Interviewer: The target is the putative HTH-type transcriptional regulator YwoH, from Bacillales: MNPIIHELFQKSRLLSKELNQALKKHDLFAAQWTVIYCIFQHGEMTLTQIWKYLNVEAPTITRTVNRLEQMGWLETREGKDRREKNVRLTERAIVELAEISQTIIQFEDNALKNLTEEEEKLLMNLLKKI

The starting nanobody, numbered sequentially along its chain, is: QWQLVESGGGLVQAGGSLRLSCTASGFTNPPDVMGWYRQTAGNEREWVALIATSGYANYADSVKGRFTISRDNAKNTVYLQMNSLKPEDTAVYYCTAIDYDDDGNGSYYWGQGTPVTVSS

Backbone model:
């Protein structure tokens, strides 16, 4: 196996594990936060837009969105196609982003602490090429 | 063109009180969430308090019980009542709005800031 591909998989699993740990105090999993942040960044999204953007299986996104709706993070409504849901953050969720964002910044700072700003930019550019 | 205009900052002795206000104008729709962040010299901006149009609010742990945020939706104005002020509360206080921009991206909008100094 190419060492770069192996390292990418290993780092992804490590970061997910560490992010899950950091989010425990907010009663969120990393996968839930990823969906929340995606919707905040892109506004109202359909389930199809979410799972295509995140590269996650559609049933997994449906379950995650349904759970987040139950928790008060998301609100959904039926789209023009009845199989399509439109998803948006609640106002309460937007208020809560500030507290969670502090946890995320601390996690990100620790995860990237050995990189310079130049190395971060280069890494981002290289990842986008793959 | 949108604006966030803060007022109410100043110099106060420890244990004193101040009330900040911020009026939003020029937004296509009133911002869903408004509030304050603050910044001390040499540090990143930190969250203080946010409030939704519904009245749902949350506060940083460092200010809970001392600060109260409120909102007048008819005036698009948010208020921060700061009681039992400590020297550690000395900062520039930035009015913040959180909403989606015209391109649909989630964005923070910032006022110019109002200085608060708490002397010991």
């Amino acid at each position: 196996m190419n060492p770069i591909i192996h390292e990418l998989f290993q780092k992804s699993r490590l970061l997910s594990k560490e992010l899950n740990q950091a989010l425990k105090k907010h009663d969120l999993f990393a996968a839930q936060w990823t969906v929340i942040y995606c919707i905040f960044q892109h506004g109202e999204m359909t389930l199809t837009q979410i799972w295509k953007y995140l590269n996650v299986e559609a049933p997994t996104i449906t379950r995650t969105v349904n759970r987040l709706e139950q928790m008060g993070w998301l609100e959904t409504r039926e789209g023009k196609d009845r199989r399509e849901k439109n998803v948006r953050l609640t106002e309460r969720a937007i208020v809560e982003l500030a507290e969670i964002s502090q946890t995320i910044i601390q996690f990100e700072d620790n995860a990237l602490k050995n990189l310079t700003e130049e190395e971060e930019k280069l890494l981002m550019n290289l990842l986008k090429k793959i | 063109q949108w604006q966030l205009v803060e007022s109410g900052g100043g110099l106060v002795q420890a244990g004193g009180s101040l009330r900040l206000s911020c009026t939003a104008s020029g937004f296509t729709n009133p911002p869903d969430v408004m509030g304050w962040y603050r910044q001390t010299a040499g540090n990143e901006r930190e969250w203080v308090a946010l409030i939704a149009t519904s009245g749902y609010a949350n506060y940083a742990d460092s200010v809970k019980g001392r600060f109260t945020i409120s909102r007048d939706n008819a005036k698009n104005t948010v208020y921060l009542q700061m009681n039992s002020l400590k020297p550690e509360d000395t900062a520039v206080y930035y009015c913040t709005a959180i909403d989606y921009d015209d391109d649909g991206n989630g964005s923070y909008y910032w006022g110019q800031g109002t200085p608060v100094t708490v002397s010991s």

Designer: All structures and binding effects here are predicted by computation rather than measured.

Interviewer: With the starting nanobody as the template, what does A52→K/N58→K/N105→Q do?

Designer: Predicted binding is greatly reduced. In CDR2, binder A52 rests against target E91, and binder N58 hydrogen-bonds to target E96 and E99. In CDR3, N105 only grazes target F40 and Q41. Lysines might seem suited to those glutamates, yet the mutant has no reliable placement. Their length may be the problem, but no single edit can be blamed.

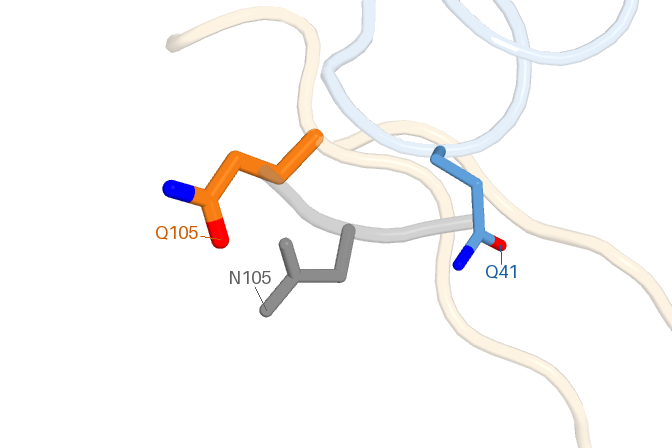
Binder N105→Q is overlaid on the template pose near target Q41, with the old side chain gray, the new one orange and the target residue blue. Dashes in these pictures mark polar contacts in a single prediction; the text follows the consensus of the predictions, so the two can differ.

Interviewer: What about L50→W, in CDR2?

Designer: It is predicted to bind far more weakly. Binder L50 makes a hydrophobic contact with V95 on a target helix, and with tryptophan the binding arrangement becomes uncertain. The double ring is probably too large for the space that leucine fills.

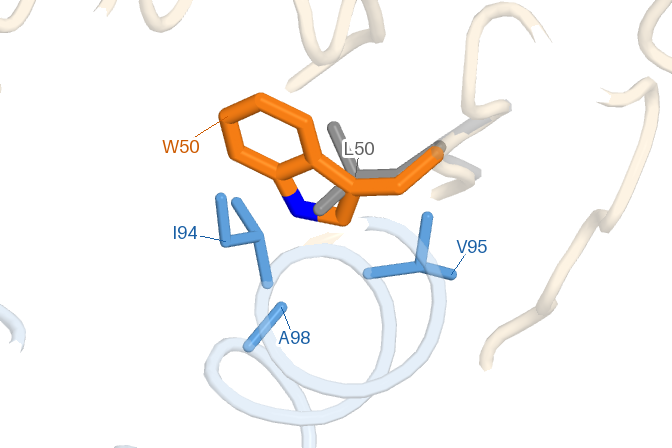
Binder L50→W is overlaid on the template pose beside target I94, V95 and A98.

Interviewer: How does V33→A/T53→S/D103→G fare, with an edit in each CDR?

Designer: Predicted binding is essentially unchanged, so the template stays. Binder V33 packs against target I94 and V95, which alanine hardly reaches. Serine at binder position 53 keeps one hydrogen bond to target E91 but loses the backbone one, and binder D32 stops packing against that glutamate. Binder position 103 has no lasting contact either way. The contacts do not explain why these losses cost so little.

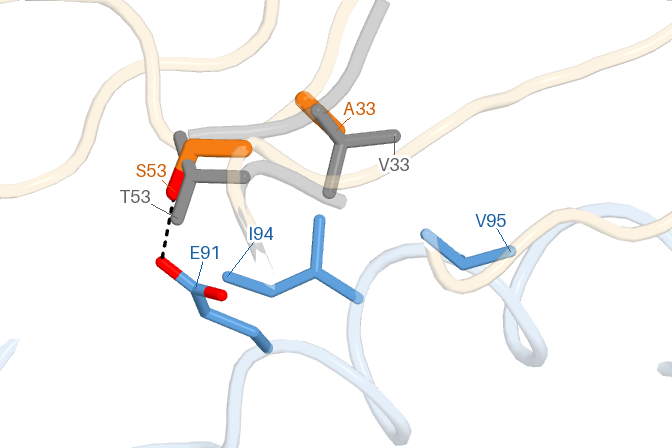
Binder V33→A/T53→S is shown with target E91, I94 and V95.

Interviewer: And L50→Y?

Designer: The modelled interface deteriorates sharply. The fit of binder L50 against target V95 gives way to a complex that cannot be placed with confidence. Tyrosine and tryptophan behave alike, which suggests that this spot suits an aliphatic side chain better than a large, rigid ring.

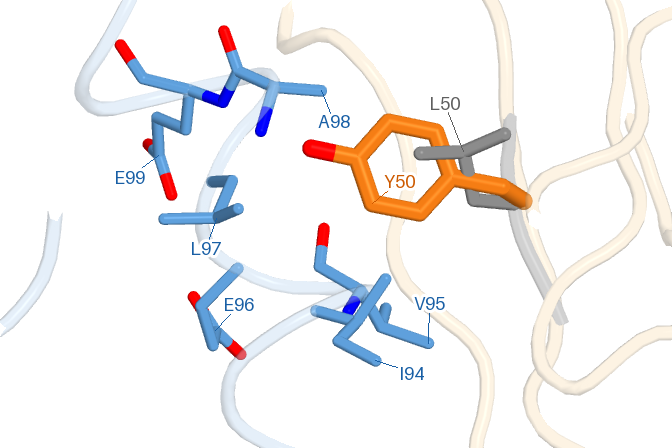
Binder L50→Y is overlaid on the template pose along target residues I94 to E99.

Interviewer: What happens with A57→I, also in CDR2?

Designer: Predicted binding falls steeply. Binder A57 only brushes target V95. A larger hydrophobic group could in principle extend that contact, but no dependable pose emerges. The branched isoleucine may crowd the interface or disturb its own loop.

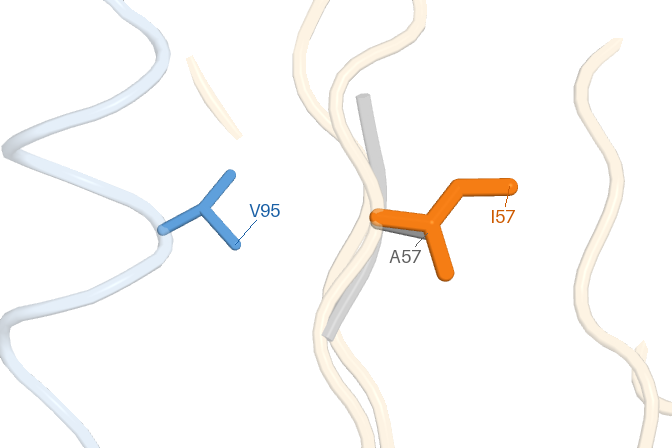
Binder A57→I is overlaid on the template pose next to target V95.

Interviewer: What does S54→D do in the same loop?

Designer: This mutant is predicted to bind more tightly, and it becomes the template. Binder S54 scarcely meets target E91, whereas aspartate forms a salt bridge with target R92. Binder T53 also gains packing against target E91, while binder I98 and Y100 lose theirs against target F40 and G43, respectively. Pairing with a positive charge on this otherwise acidic stretch of helix plausibly outweighs those losses.

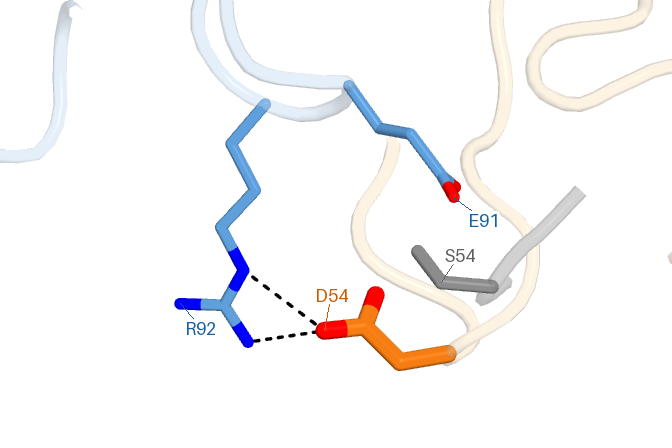
Binder S54→D is shown with target E91 and R92.

Interviewer: With binder D54 in place, how does Y56→L/G106→A/Y108→H compare?

Designer: Predicted binding is reduced. In CDR2, binder Y56 lies against target R92, V95 and E96 and hydrogen-bonds to the last. Leucine keeps only the contact with target R92, and the salt bridge from binder D54 disappears. In CDR3, binder Y108 packs against target F40, but histidine finds no steady partner. Binder position 106 just skims target G43 before and after. Either tyrosine could account for the decline, since the edits come together.

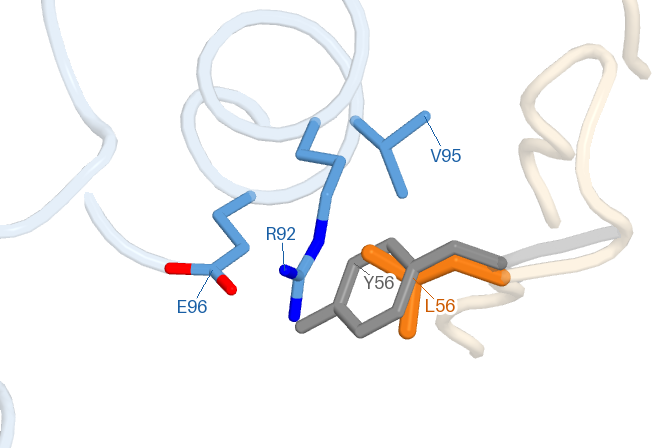
Binder Y56→L is shown with target R92, V95 and E96.

Interviewer: What about Y56→I/A57→P/G104→S?

Designer: It is predicted to bind much more weakly, with no trustworthy pose. The template has the broad contacts of binder Y56, a light touch from binder A57 on target V95, and a backbone hydrogen bond between G104 in CDR3 and target E44. Isoleucine lacks the ring and hydroxyl, proline constrains the backbone, and serine is less flexible than glycine. Any of these could contribute.

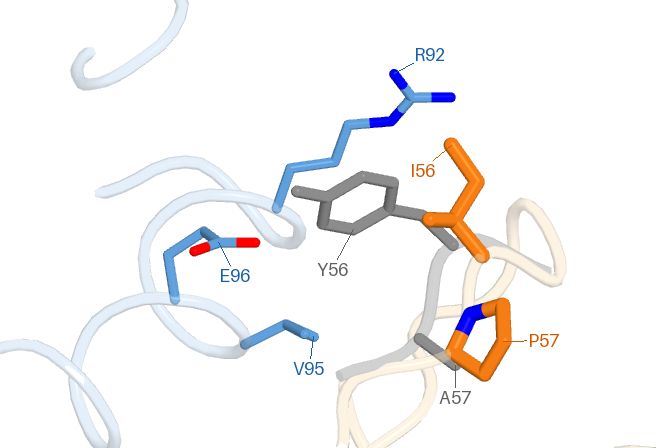
Binder Y56→I/A57→P is overlaid on the template pose beside target R92, V95 and E96.

Interviewer: And A52→H on its own?

Designer: The modelled interface deteriorates severely. The methyl group of binder A52 sits against target E91, and with histidine the nanobody has no well-defined position. The likely reason is that CDR2 lies too close to the helix here to admit a ring.

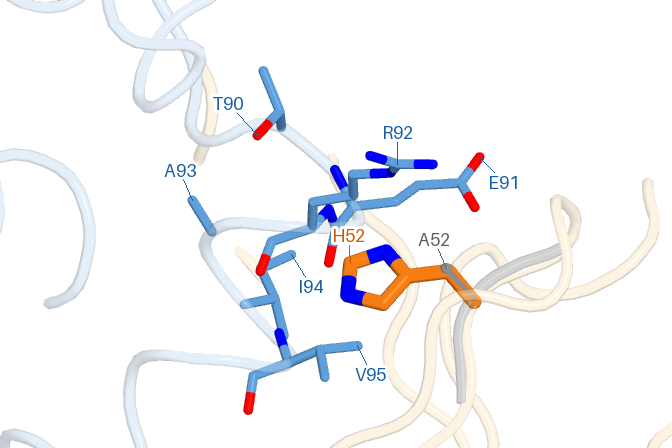
Binder A52→H is overlaid on the template pose along target residues T90 to V95.

Interviewer: What comes of D54→W?

Designer: Predicted binding is greatly reduced. Tryptophan cannot replace the salt bridge from binder D54 to target R92, and the resulting complex is too uncertain to assign new contacts. Both the lost charge and the added bulk may matter.

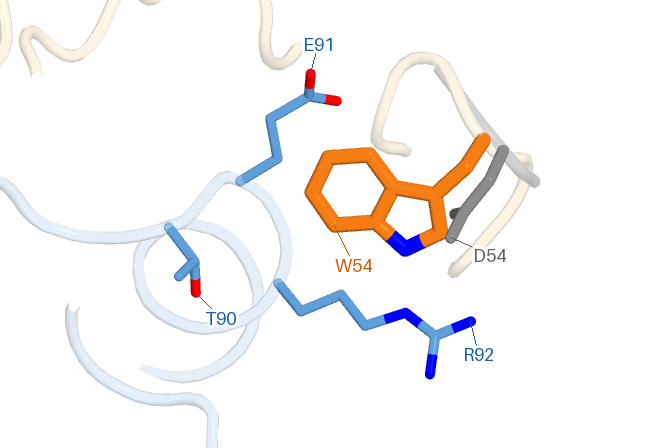
Binder D54→W is overlaid on the template pose near target T90, E91 and R92.

Interviewer: How does Y56→V fare?

Designer: The mutant is predicted to bind far more weakly, and its placement is doubtful. Valine is hydrophobic, but probably too short to span target R92, V95 and E96 as binder Y56 does. It also has no hydroxyl to offer the glutamate.

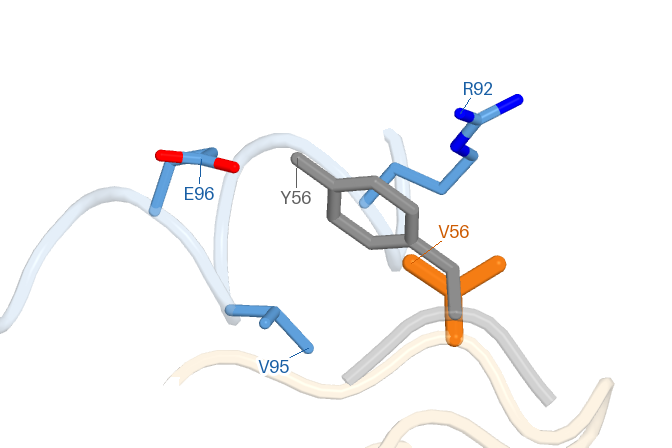
Binder Y56→V is shown with target R92, V95 and E96.

Interviewer: Over in CDR3, what does G106→K do?

Designer: Predicted binding drops sharply. In the template, binder G106 makes only glancing contact with target G43, and lysine yields no convincing complex. Target F40 and I94 offer a hydrophobic surface nearby, where a charged group could be costly to bury.

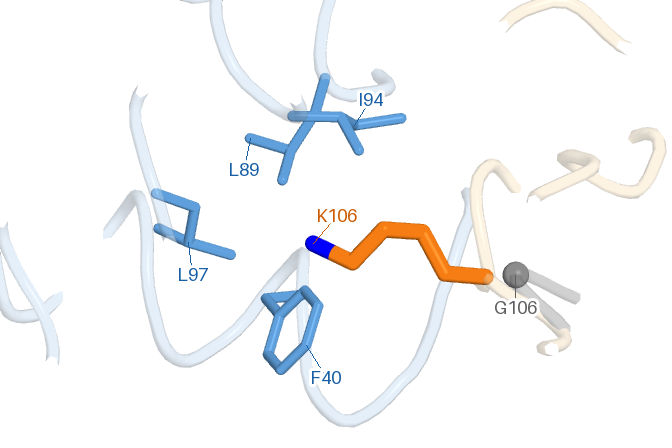
Binder G106→K is overlaid on the template pose near target F40, L89, I94 and L97.

Interviewer: And D54→G, back in CDR2?

Designer: The modelled interface deteriorates greatly, leaving no reliable pose. Glycine removes the salt bridge to target R92 without adding bulk, which supports a role for the charge. That cannot be the whole explanation, because the starting nanobody has a defined pose with serine here. Glycine may also make the loop too flexible.

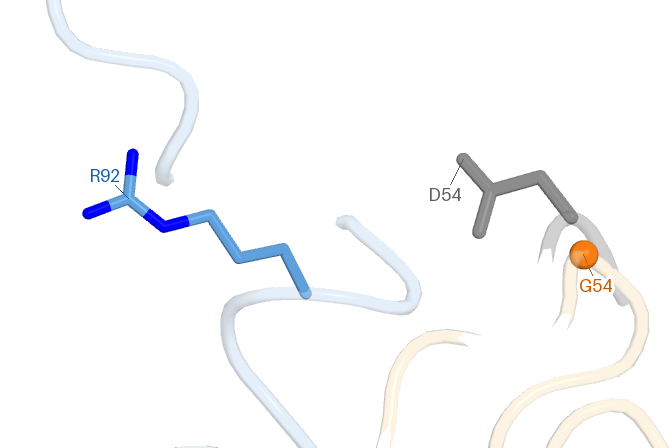
Binder D54→G is shown with target R92.

Interviewer: What is the result of Y56→E?

Designer: Much weaker binding is predicted, with no settled arrangement. Glutamate might pair with target R92, but it gives up the ring that covers target V95 and brings a negative charge toward target E96. Every mutant that replaces binder Y56 fares worse, suggesting that this site needs tyrosine's combination of broad packing and hydrogen bonding.

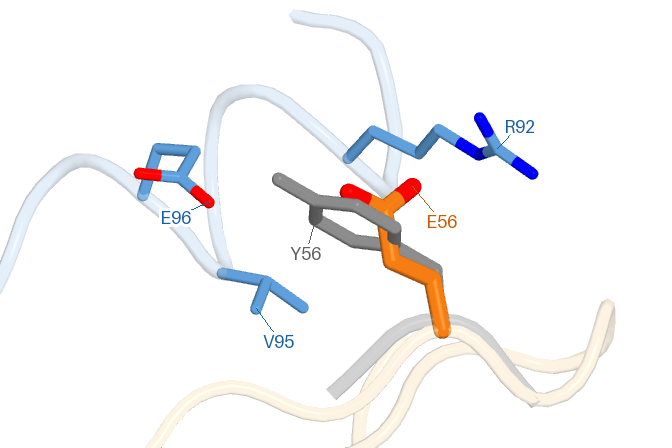
Binder Y56→E is overlaid on the template pose beside target R92, V95 and E96.

Interviewer: What about G106→L?

Designer: Predicted binding is greatly improved, and the edit joins S54→D in the template. Where binder G106 merely brushes target G43, leucine packs against target F40 and I94. It apparently covers a hydrophobic patch that glycine, with no side chain, cannot reach. The contrast with lysine suggests that added size helps here only with suitable shape and nonpolar chemistry.

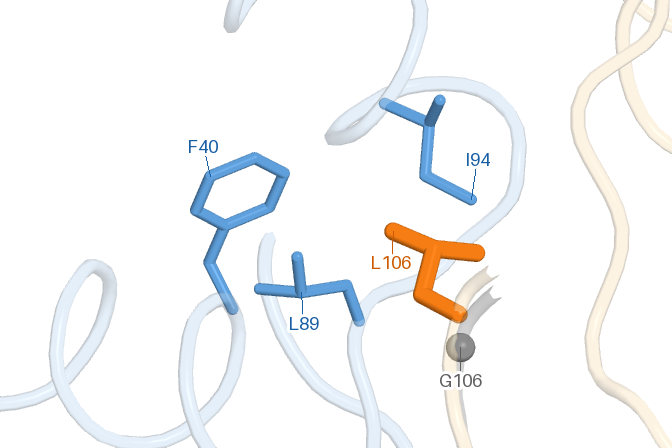
Binder G106→L is shown with target F40, L89 and I94.

Interviewer: How does P31→I/D99→L/N105→L compare with that template?

Designer: The modelled interface improves, and all three edits are carried forward. Binder positions 31, in CDR1, and 99, in CDR3, have no persistent target contact before or after. Binder N105 lightly touches target H42 and G43, and leucine adds only a similar touch on target Q41. These contacts do not explain the gain. An effect on loop shape is possible, but no one edit can take the credit.

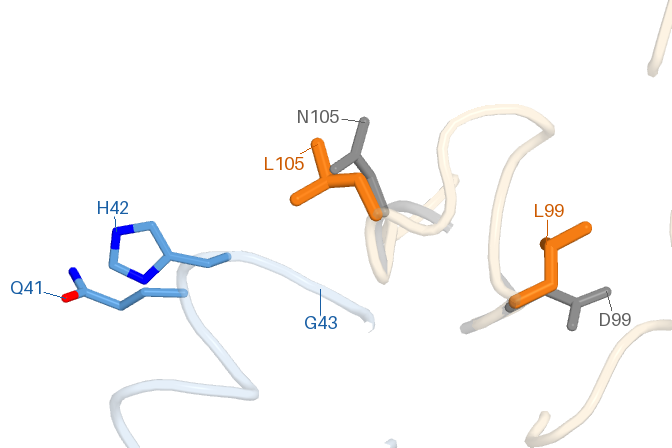
Binder D99→L/N105→L is shown with target Q41, H42 and G43.

Interviewer: What does A52→F do?

Designer: It is predicted to bind far more weakly, so the template is kept. The close contact of binder A52 with target E91 is replaced by an uncertain pose. Phenylalanine, histidine and the mutant containing lysine all fare poorly despite their different chemistry, which points to a lack of room at this position.

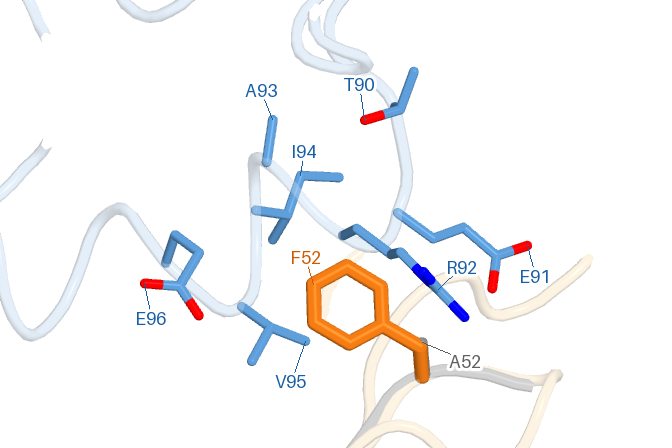
Binder A52→F is overlaid on the template pose along target residues T90 to E96.

Interviewer: Which design ranks highest overall?

Designer: The one carrying P31→I/S54→D/D99→L/N105→L/G106→L. It is predicted to bind far more tightly than the starting nanobody, and its interface is modelled with confidence. Its sequence is: QWQLVESGGGLVQAGGSLRLSCTASGFTNPIDVMGWYRQTAGNEREWVALIATDGYANYADSVKGRFTISRDNAKNTVYLQMNSLKPEDTAVYYCTAILYDDDGLLSYYWGQGTPVTVSS

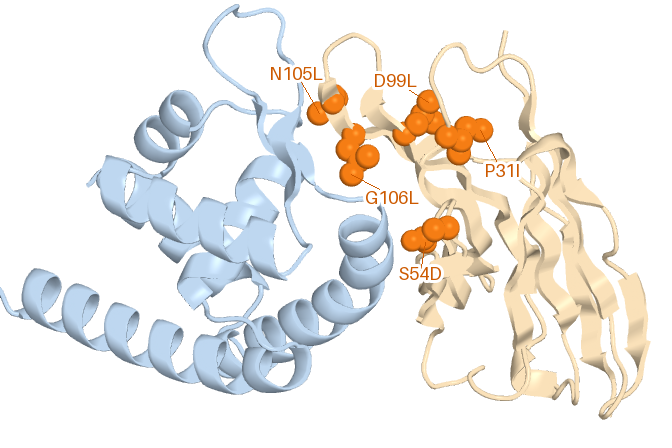
The whole final complex shows the target in pale blue and the binder in pale orange, with side chains that differ from the start as orange spheres.

Interviewer: What does this target want from a binder?

Designer: The predictions favor a close hydrophobic fit along the target helix from E91 to Q102. Binder V33, L50 and Y56 gather around target V95, while framework W47 lies against target A98, E99 and Q102. Next to that, binder I98, L106 and Y108 cover the patch formed by target F40 and I94, with leucine at binder position 106 giving the largest predicted gain.

Around this core, they favor matched polar partners. Binder D32 and D54 form salt bridges with target R88 and R92, respectively, and binder T53, Y56 and N58 hydrogen-bond to the helix's glutamates. In CDR3, Y100 and G104 hydrogen-bond to the target backbone at L89 and E44, respectively.

They disfavor large side chains at binder position 52, isoleucine at 57, big aromatic rings at 50, lysine at 106, and giving up the aspartate at 54 or the tyrosine at 56. Overall, the predictions favor preserving the snug shape of CDR2, pairing its charge with the target's arginine, and adding nonpolar bulk where CDR3 can reach hydrophobic surface.